Side-chain swaps in a nanobody against a polymerase nucleotidyl transferase domain

The target is a polymerase nucleotidyl transferase domain-containing protein.

Target sequence: MRKNLVDISLRLHKEKRKYFENYKIYCKRIKEIAESILGEVKVLVFGSVIKNKHQPTSDIDVLIISENLPQNFDERARIRTEIKSKIAPFSPFQIHLSTPEEFDNWYKNFLKDEYEEV

Starting nanobody, numbered sequentially along the chain: QVQLVESGGGLVQPGGSLRLSCAASGFTFSRNPMSWVRQAPGEGFEWVSSIEPDGNTLDGDSAKGRFTTSRDDAKNTLYLQMSNLQPEDTGVYYCATYPPSRGKKGKISWGQGTQVTVSS

Co-folded model of the target and the binder:
Amino acid sequence: MRKNLVDISLRLHKEKRKYFENYKIYCKRIKEIAESILGEVKVLVFGSVIKNKHQPTSDIDVLIISENLPQNFDERARIRTEIKSKIAPFSPFQIHLSTPEEFDNWYKNFLKDEYEEV
Amino acid sequence: QVQLVESGGGLVQPGGSLRLSCAASGFTFSRNPMSWVRQAPGEGFEWVSSIEPDGNTLDGDSAKGRFTTSRDDAKNTLYLQMSNLQPEDTGVYYCATYPPSRGKKGKISWGQGTQVTVSS
Repeated sequence: MRKNLVDISLRLHKEKRKYFENYKIYCKRIKEIAESILGEVKVLVFGSVIKNKHQPTSDIDVLIISENLPQNFDERARIRTEIKSKIAPFSPFQIHLSTPEEFDNWYKNFLKDEYEEV
Repeated sequence: QVQLVESGGGLVQPGGSLRLSCAASGFTFSRNPMSWVRQAPGEGFEWVSSIEPDGNTLDGDSAKGRFTTSRDDAKNTLYLQMSNLQPEDTGVYYCATYPPSRGKKGKISWGQGTQVTVSS
């Protein structure tokens, strides 16, 4: 039993590394998924992965910007969950949603220029 | 009038922990995102983290793995649990929010800050 848990942990770690090494490909898929739900989107990647400073516990942060987002944050949570479910259940991607107005007036102030557009 | 009041700062040794609080009023706390931002002596502002109304958090690089942001909507209070503090974490910690203005884009509102000093 304990050997099986160690083997599972090592396999999950190896699979997680593939997402970090190939994040641009997965982010293009995330954009396609987001487009199917929200229509036209802009997708940004930020955090340690774009600086090549990620650690094994790191996330890959993806900001999806759409004019078609509902104002209700419970509905946004459902959209976020739908997008994440279509990527992979154990992926390190953290999905964040924003309107263009929220990006320009809130998130841009914190991210500055430390992001990549997909 | 938006009012944000930070507290919980202090002097701590390297490796120590602190919990900061931000008491909020003058807007609908539960419907607005909140952020922690810090400023080290002689430096610009550094984003620490953000938390959305649904609890979704975004962490800045310096905070990942060491700091946890949470909110208590019933108390209109934002929290930052800091652990394994190091001298480079020294600075003034501010909370911020972006509440909507009537018929206009909102502006970021800031608190007065609370001092965190990490020194041996």

All structures and binding effects here are inferred by computation, and none has been measured.

Trial 1. Q: The binder's I108, in CDR3, rests against the target's W106 and N109. Does I108L disrupt the predicted association? A: Yes, severely, and the starting design remains the parent, the best design so far. No reliable pose emerges. Leucine is the same size as isoleucine, so the position of the branch may matter here.

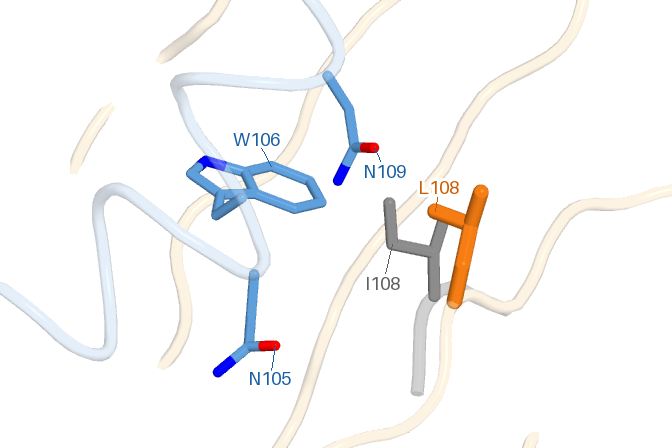
I108L laid onto the parent's pose near N105, W106 and N109, with the old side chain gray, the new one orange and target residues blue. Throughout, dashed lines are the polar contacts of just the one model drawn; some don't hold up in repeat predictions, and the text doesn't count them.

Trial 2. Q: The binder's P100, in CDR3, has no lasting contact with the target. Claim: P100L is predicted to bind better than the parent. Agree or disagree? A: Agree, and P100L is carried forward. Leucine lies against the target's E102. Its longer side chain probably reaches the nonpolar stem of that glutamate, and removing proline may also free the loop.

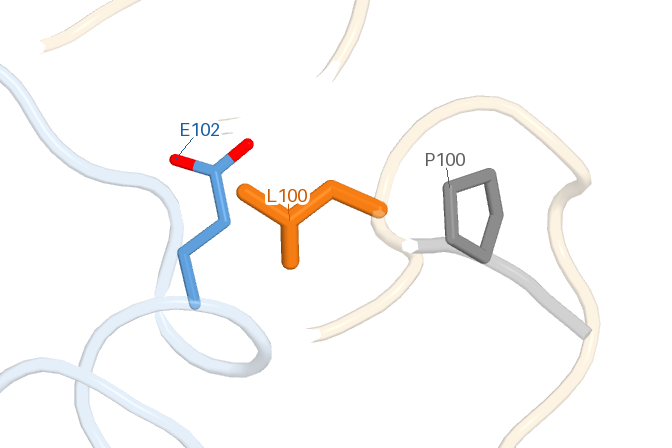
P100L beside the target's E102.

Trial 3. Q: The binder's N56, in CDR2, leans on the target's R80 and hydrogen-bonds to its H96. Should I expect N56W to boost binding? A: No, expect a steep decline. Tryptophan keeps both partners, and binder L58 gains target F46. However, binder P33 and W47 lose target W106 and L111, respectively, and binder E52 loses its hydrogen bond to target Y107. The large ring may fit at its neighbours' expense.

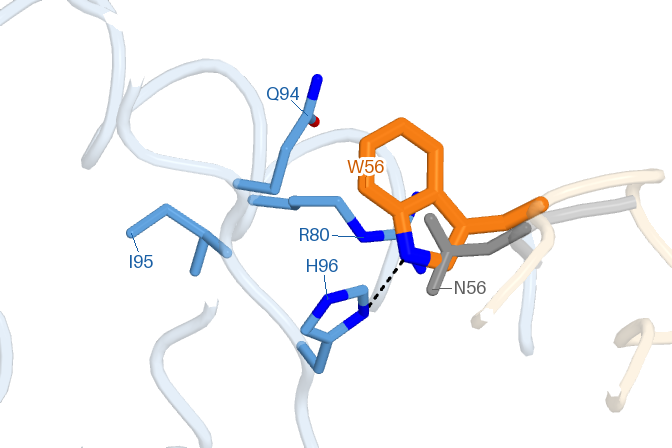
N56W with the target's R80, Q94, I95 and H96.

Trial 4. Q: The binder's P33, in CDR1, sits against the target's W106. Does P33L disrupt the modelled association? A: Yes, badly, and the binder cannot be placed with confidence. Proline offers a compact, rigid surface to an aromatic ring, whereas leucine may protrude too far or loosen the loop.

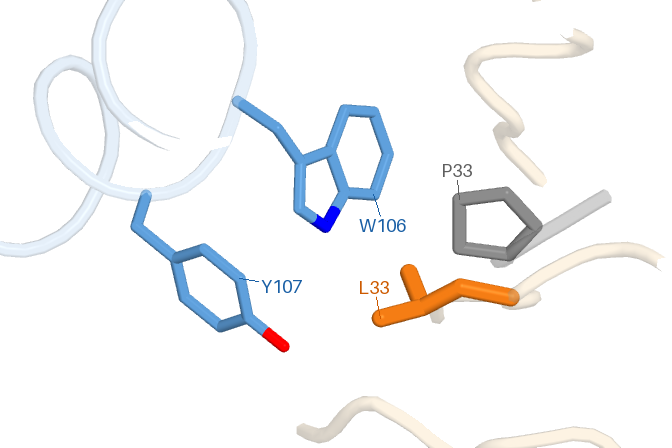
P33L near the target's W106 and Y107.

Trial 5. Q: The binder's E52, in CDR2, touches the target's F73 and hydrogen-bonds to its Y107. Claim: E52D improves predicted binding. Agree or disagree? A: Disagree; it is far worse, with no dependable pose. Aspartate keeps the charge but is one carbon shorter, which may leave these partners out of reach.

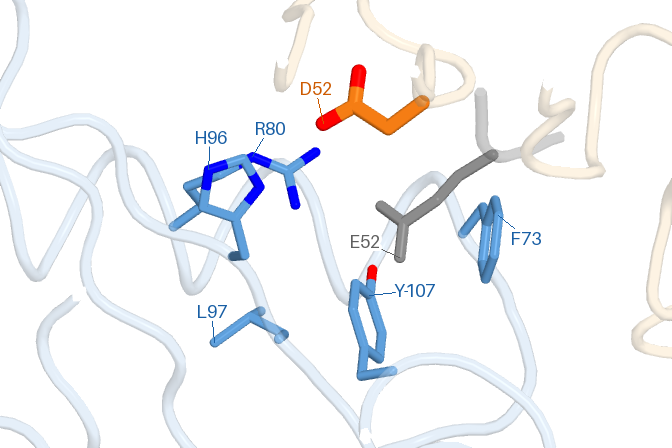
E52D among the target's F73, R80, H96, L97 and Y107.

Trial 6. Q: The binder's P53, in CDR2, lies against the target's F73. Should I expect P53I to boost binding? A: No, a large drop is predicted, and the pose becomes uncertain. Isoleucine is hydrophobic too, so proline's shape or its hold on the backbone is probably what counts.

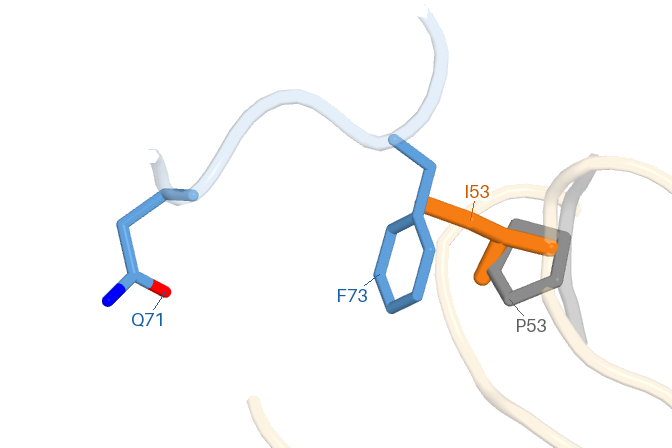
P53I laid onto the parent's pose near the target's Q71 and F73.

Trial 7. Q: The binder's D54, in CDR2, forms a salt bridge with the target's R80. Does D54V disrupt the predicted association? A: Yes, heavily. No convincing complex is found. Valine cannot pair with arginine's positive charge, and the missing salt bridge is the likely cause.

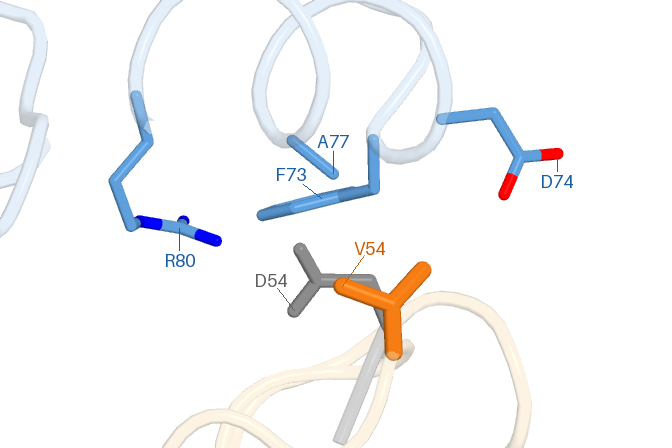
D54V with the target's F73, D74, A77 and R80.

Trial 8. Q: The binder's P33 contacts the target's W106. Claim: P33V is a better binder than the parent in the model. Agree or disagree? A: Disagree; it is much worse and has no trustworthy pose. Valine is close to proline in size, so bulk alone is unlikely to explain both losses here. The ring itself seems to matter.

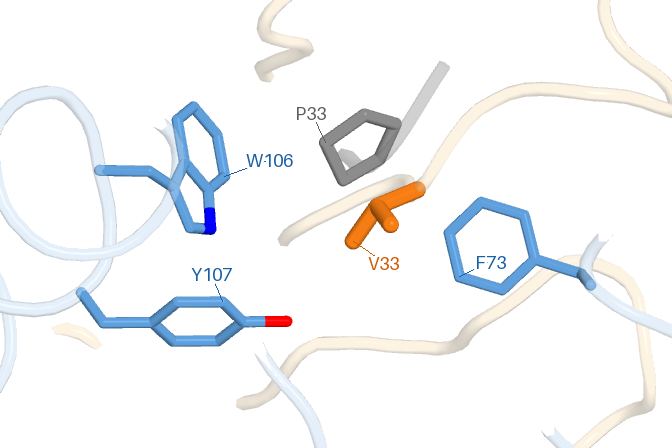
P33V near the target's F73, W106 and Y107.

Trial 9. Q: The binder's T97, in CDR3, only grazes the target's W106. Should I expect T97F to boost binding? A: No, expect a sharp decline. The model settles on no clear pose. A rigid phenyl ring may be too bulky for the base of this loop.

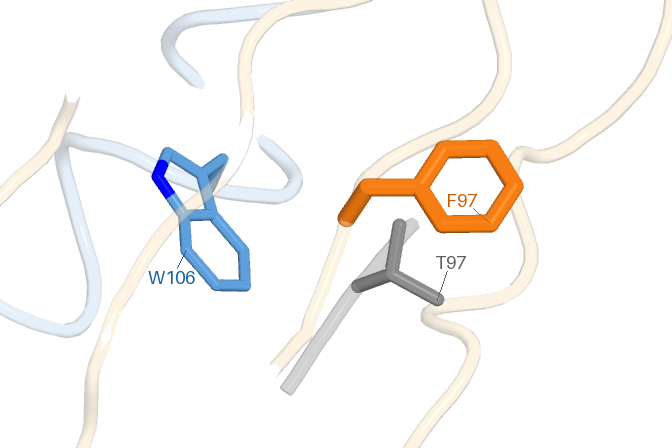
T97F near the target's W106.

Trial 10. Q: The binder's P53 rests on the target's F73. Does P53Q disrupt the computed association? A: Yes, though less severely than P53I. Glutamine still touches F73, but the neighbouring binder E52 no longer does. Both swaps suggest that proline shapes CDR2 to meet this aromatic ring.

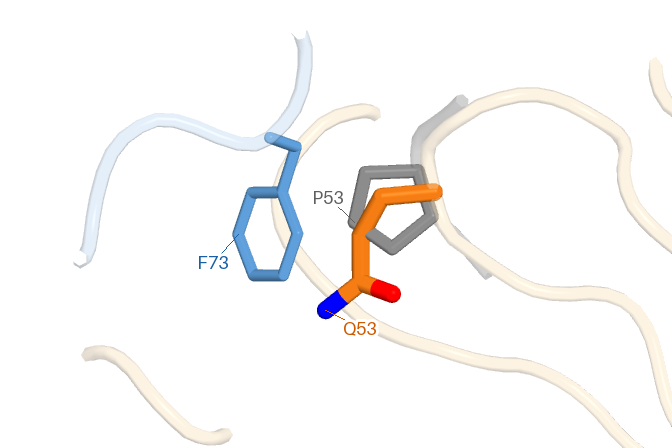
P53Q beside the target's F73.

Trial 11. Q: The binder's Y98, in CDR3, lies across the target's N105 and W106. Claim: Y98K strengthens predicted binding. Agree or disagree? A: Disagree; it fares far worse, leaving the binder's placement unresolved. A flexible, charged lysine probably cannot replace the broad face that tyrosine lays on this helix.

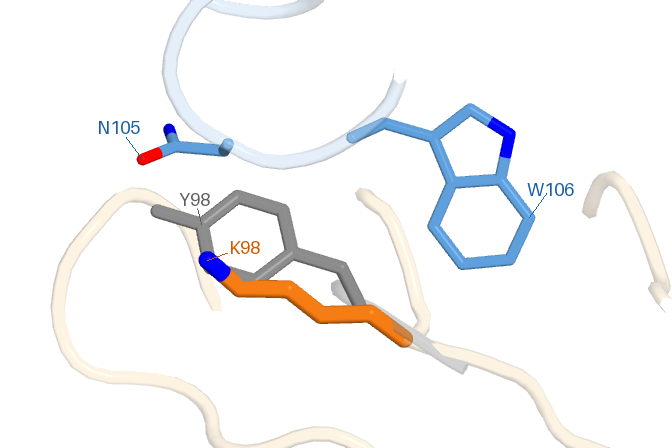
Y98K with the target's N105 and W106.

Trial 12. Q: The binder's L58, in CDR2, nestles against the target's H96 and Y107. Should I expect L58N to boost binding? A: No, the prediction falls steeply and yields no reliable pose. Asparagine is similar in shape but polar, and burying its amide against these rings is likely to be costly.

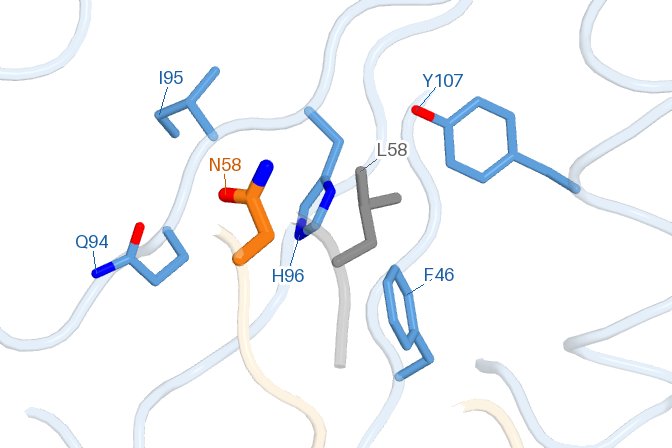
L58N among the target's F46, Q94, I95, H96 and Y107.

Trial 13. Q: The binder's N56 touches the target's R80 and hydrogen-bonds to its H96. Does N56Y disrupt the predicted association? A: No, it promotes it, and N56Y joins P100L in the parent. Tyrosine lies against R80 without the H96 bond, and the pose shifts. Binder P33 moves from target W106 to F73, binder W47 trades target L111 for H96, binder L58 gains target Q94, and binder S35 loses target F110. Aromatic rings pair well with arginine, but since tryptophan did poorly, the gain may depend on tyrosine's size and the new pose.

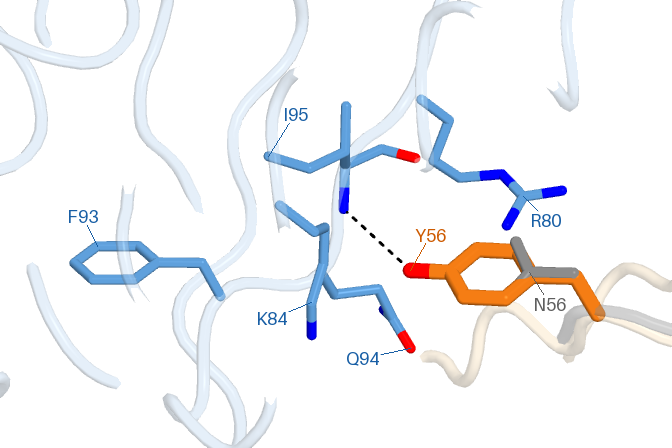
N56Y near the target's R80, K84, F93, Q94 and I95, with the old binder laid onto the new pose.

Trial 14. Q: In the new parent, the binder's E52 forms a salt bridge with the target's R80. Claim: E52D now improves modelled binding. Agree or disagree? A: Disagree; it is again far worse, without a credible pose. Shortening this acid hurts in both arrangements, which suggests that reach matters as well as charge.

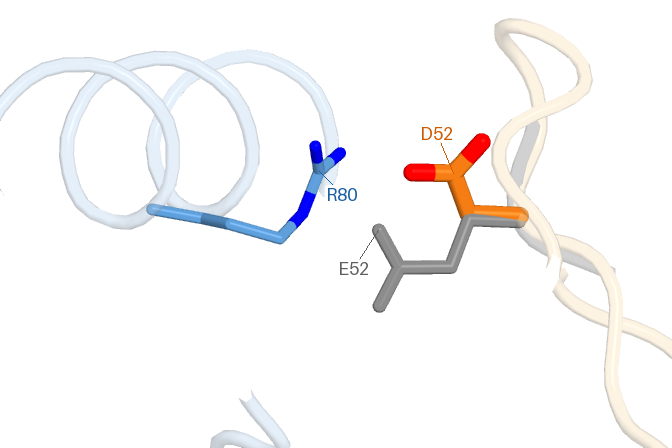
E52D laid onto the parent's pose beside the target's R80.

Trial 15. Q: The binder's Y56 lies against the target's R80. Should I expect Y56K to boost binding? A: No, expect a large decline, with no well-defined complex. Lysine gives up the ring and brings a positive charge near R80, where it is probably repelled.

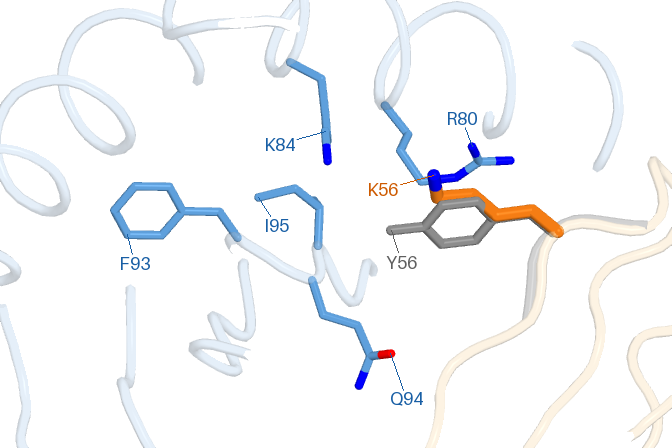
Y56K laid onto the parent's pose near the target's R80, K84, F93, Q94 and I95.

Trial 16. Q: The binder's T97 now makes no consistent contact with the target. Does T97L disrupt the computed association? A: No, it promotes it, and T97L is carried forward. Leucine has no lasting target contact either, but binder Y98 gains target W106, and binder P99 gains target F73 and E102. The effect looks indirect, with leucine perhaps positioning CDR3. The phenylalanine tried earlier was bulkier and sat in a different parent.

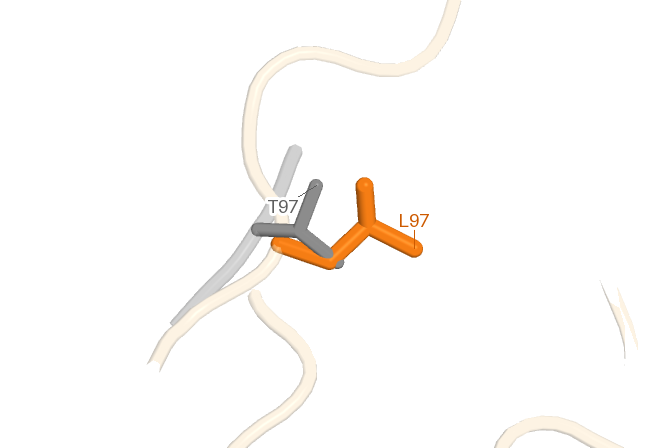
T97L, with no target residue close enough to be drawn.

Trial 17. Q: The binder's Y56 rests on the target's R80. Claim: with L97 present, the reversion Y56N is predicted to bind better. Agree or disagree? A: Disagree; it is much worse. Asparagine still touches R80, but the pose shifts. Binder A96 loses target W106, and binder Y98 loses its hydrogen bond to target N105. Tyrosine seems to support an orientation that also benefits CDR3.

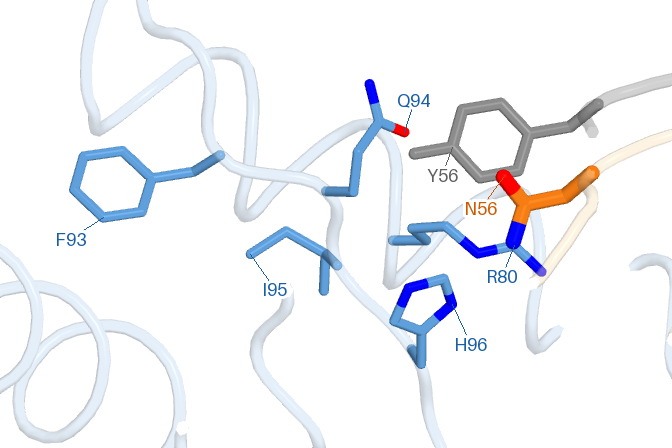
Y56N with the target's R80, F93, Q94, I95 and H96.

Trial 18. Q: The binder's Y56 has the target's R80 as its partner. Should I expect Y56R to boost binding? A: No, a steep fall is predicted, and no pose is dependable. Arginine has a flat end group that can stack, but like lysine it probably suffers from its positive charge near R80.

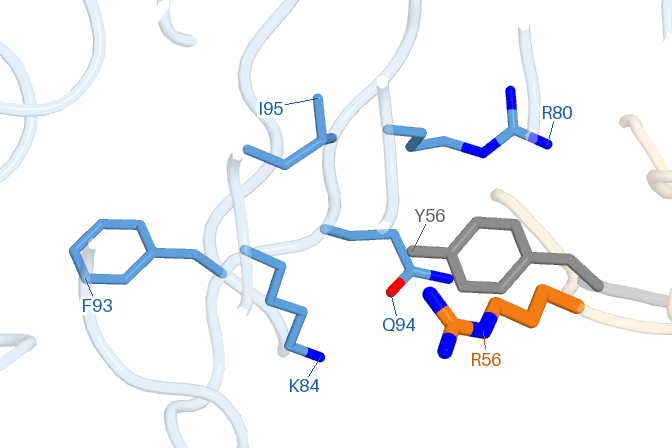
Y56R near the target's R80, K84, F93, Q94 and I95.

Trial 19. Q: The binder's R31, in CDR1, just brushes the target's F73. Does R31I disrupt the predicted association? A: Yes, severely. The pose becomes uncertain, and the parent stands. So faint a contact does not explain the loss.

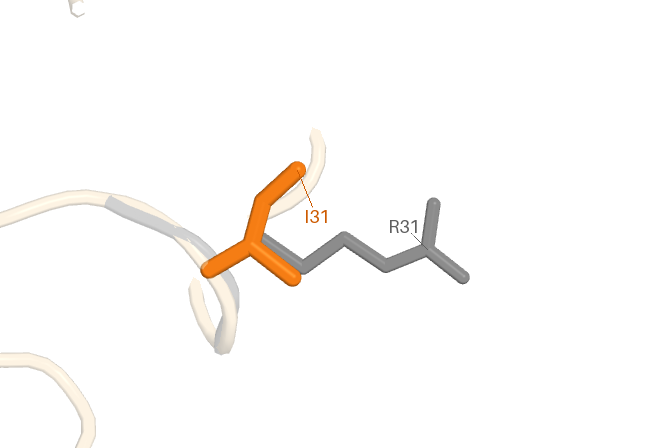
R31I laid onto the parent's pose, with no target residue close enough to be drawn.

The best design combines N56Y+T97L+P100L. It is predicted to bind far better than the starting nanobody, and its interface is modelled with confidence.

Final sequence: QVQLVESGGGLVQPGGSLRLSCAASGFTFSRNPMSWVRQAPGEGFEWVSSIEPDGYTLDGDSAKGRFTTSRDDAKNTLYLQMSNLQPEDTGVYYCALYPLSRGKKGKISWGQGTQVTVSS

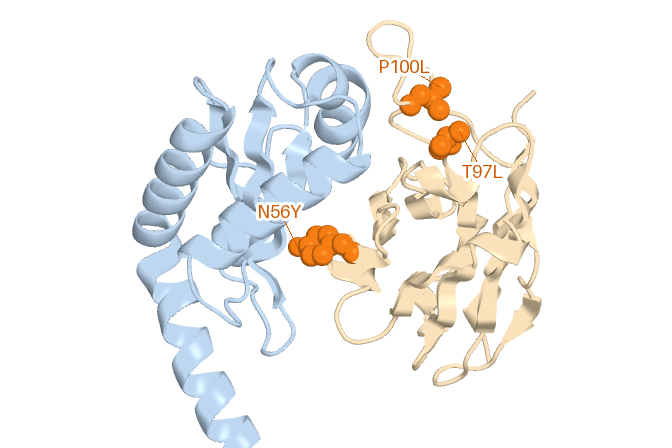
The whole final complex, with the target pale blue, the binder pale orange and the side chains that differ from the start as orange spheres.

What does this target want from a binder? Around the target's R80, the predictions favor two acids and a ring: binder E52, with its full length, D54 and Y56. At the target's F73, they favor compact prolines at binder positions 33 and 53, with P99 also making contact. Against the target's Q94 and H96, they favor a nonpolar side chain, binder L58.

The target helix bearing E102, N105, W106 and F110 is covered by aromatic and aliphatic side chains, including binder Y98 and I108 in CDR3 and the framework's V37 and W47, the last two untested by swaps. The predictions also favor leucine at binder positions 97 and 100, although neither holds a steady target contact in the final model.

In the binder, the predictions argue against a positive charge, tryptophan or asparagine at 56, a shorter acid at 52, a nonpolar residue at 54, a polar one at 58, phenylalanine at 97 and lysine at 98. They also favor leaving P33, P53, R31 and I108 in place, since even a swap as mild as I108L can cost the modelled pose.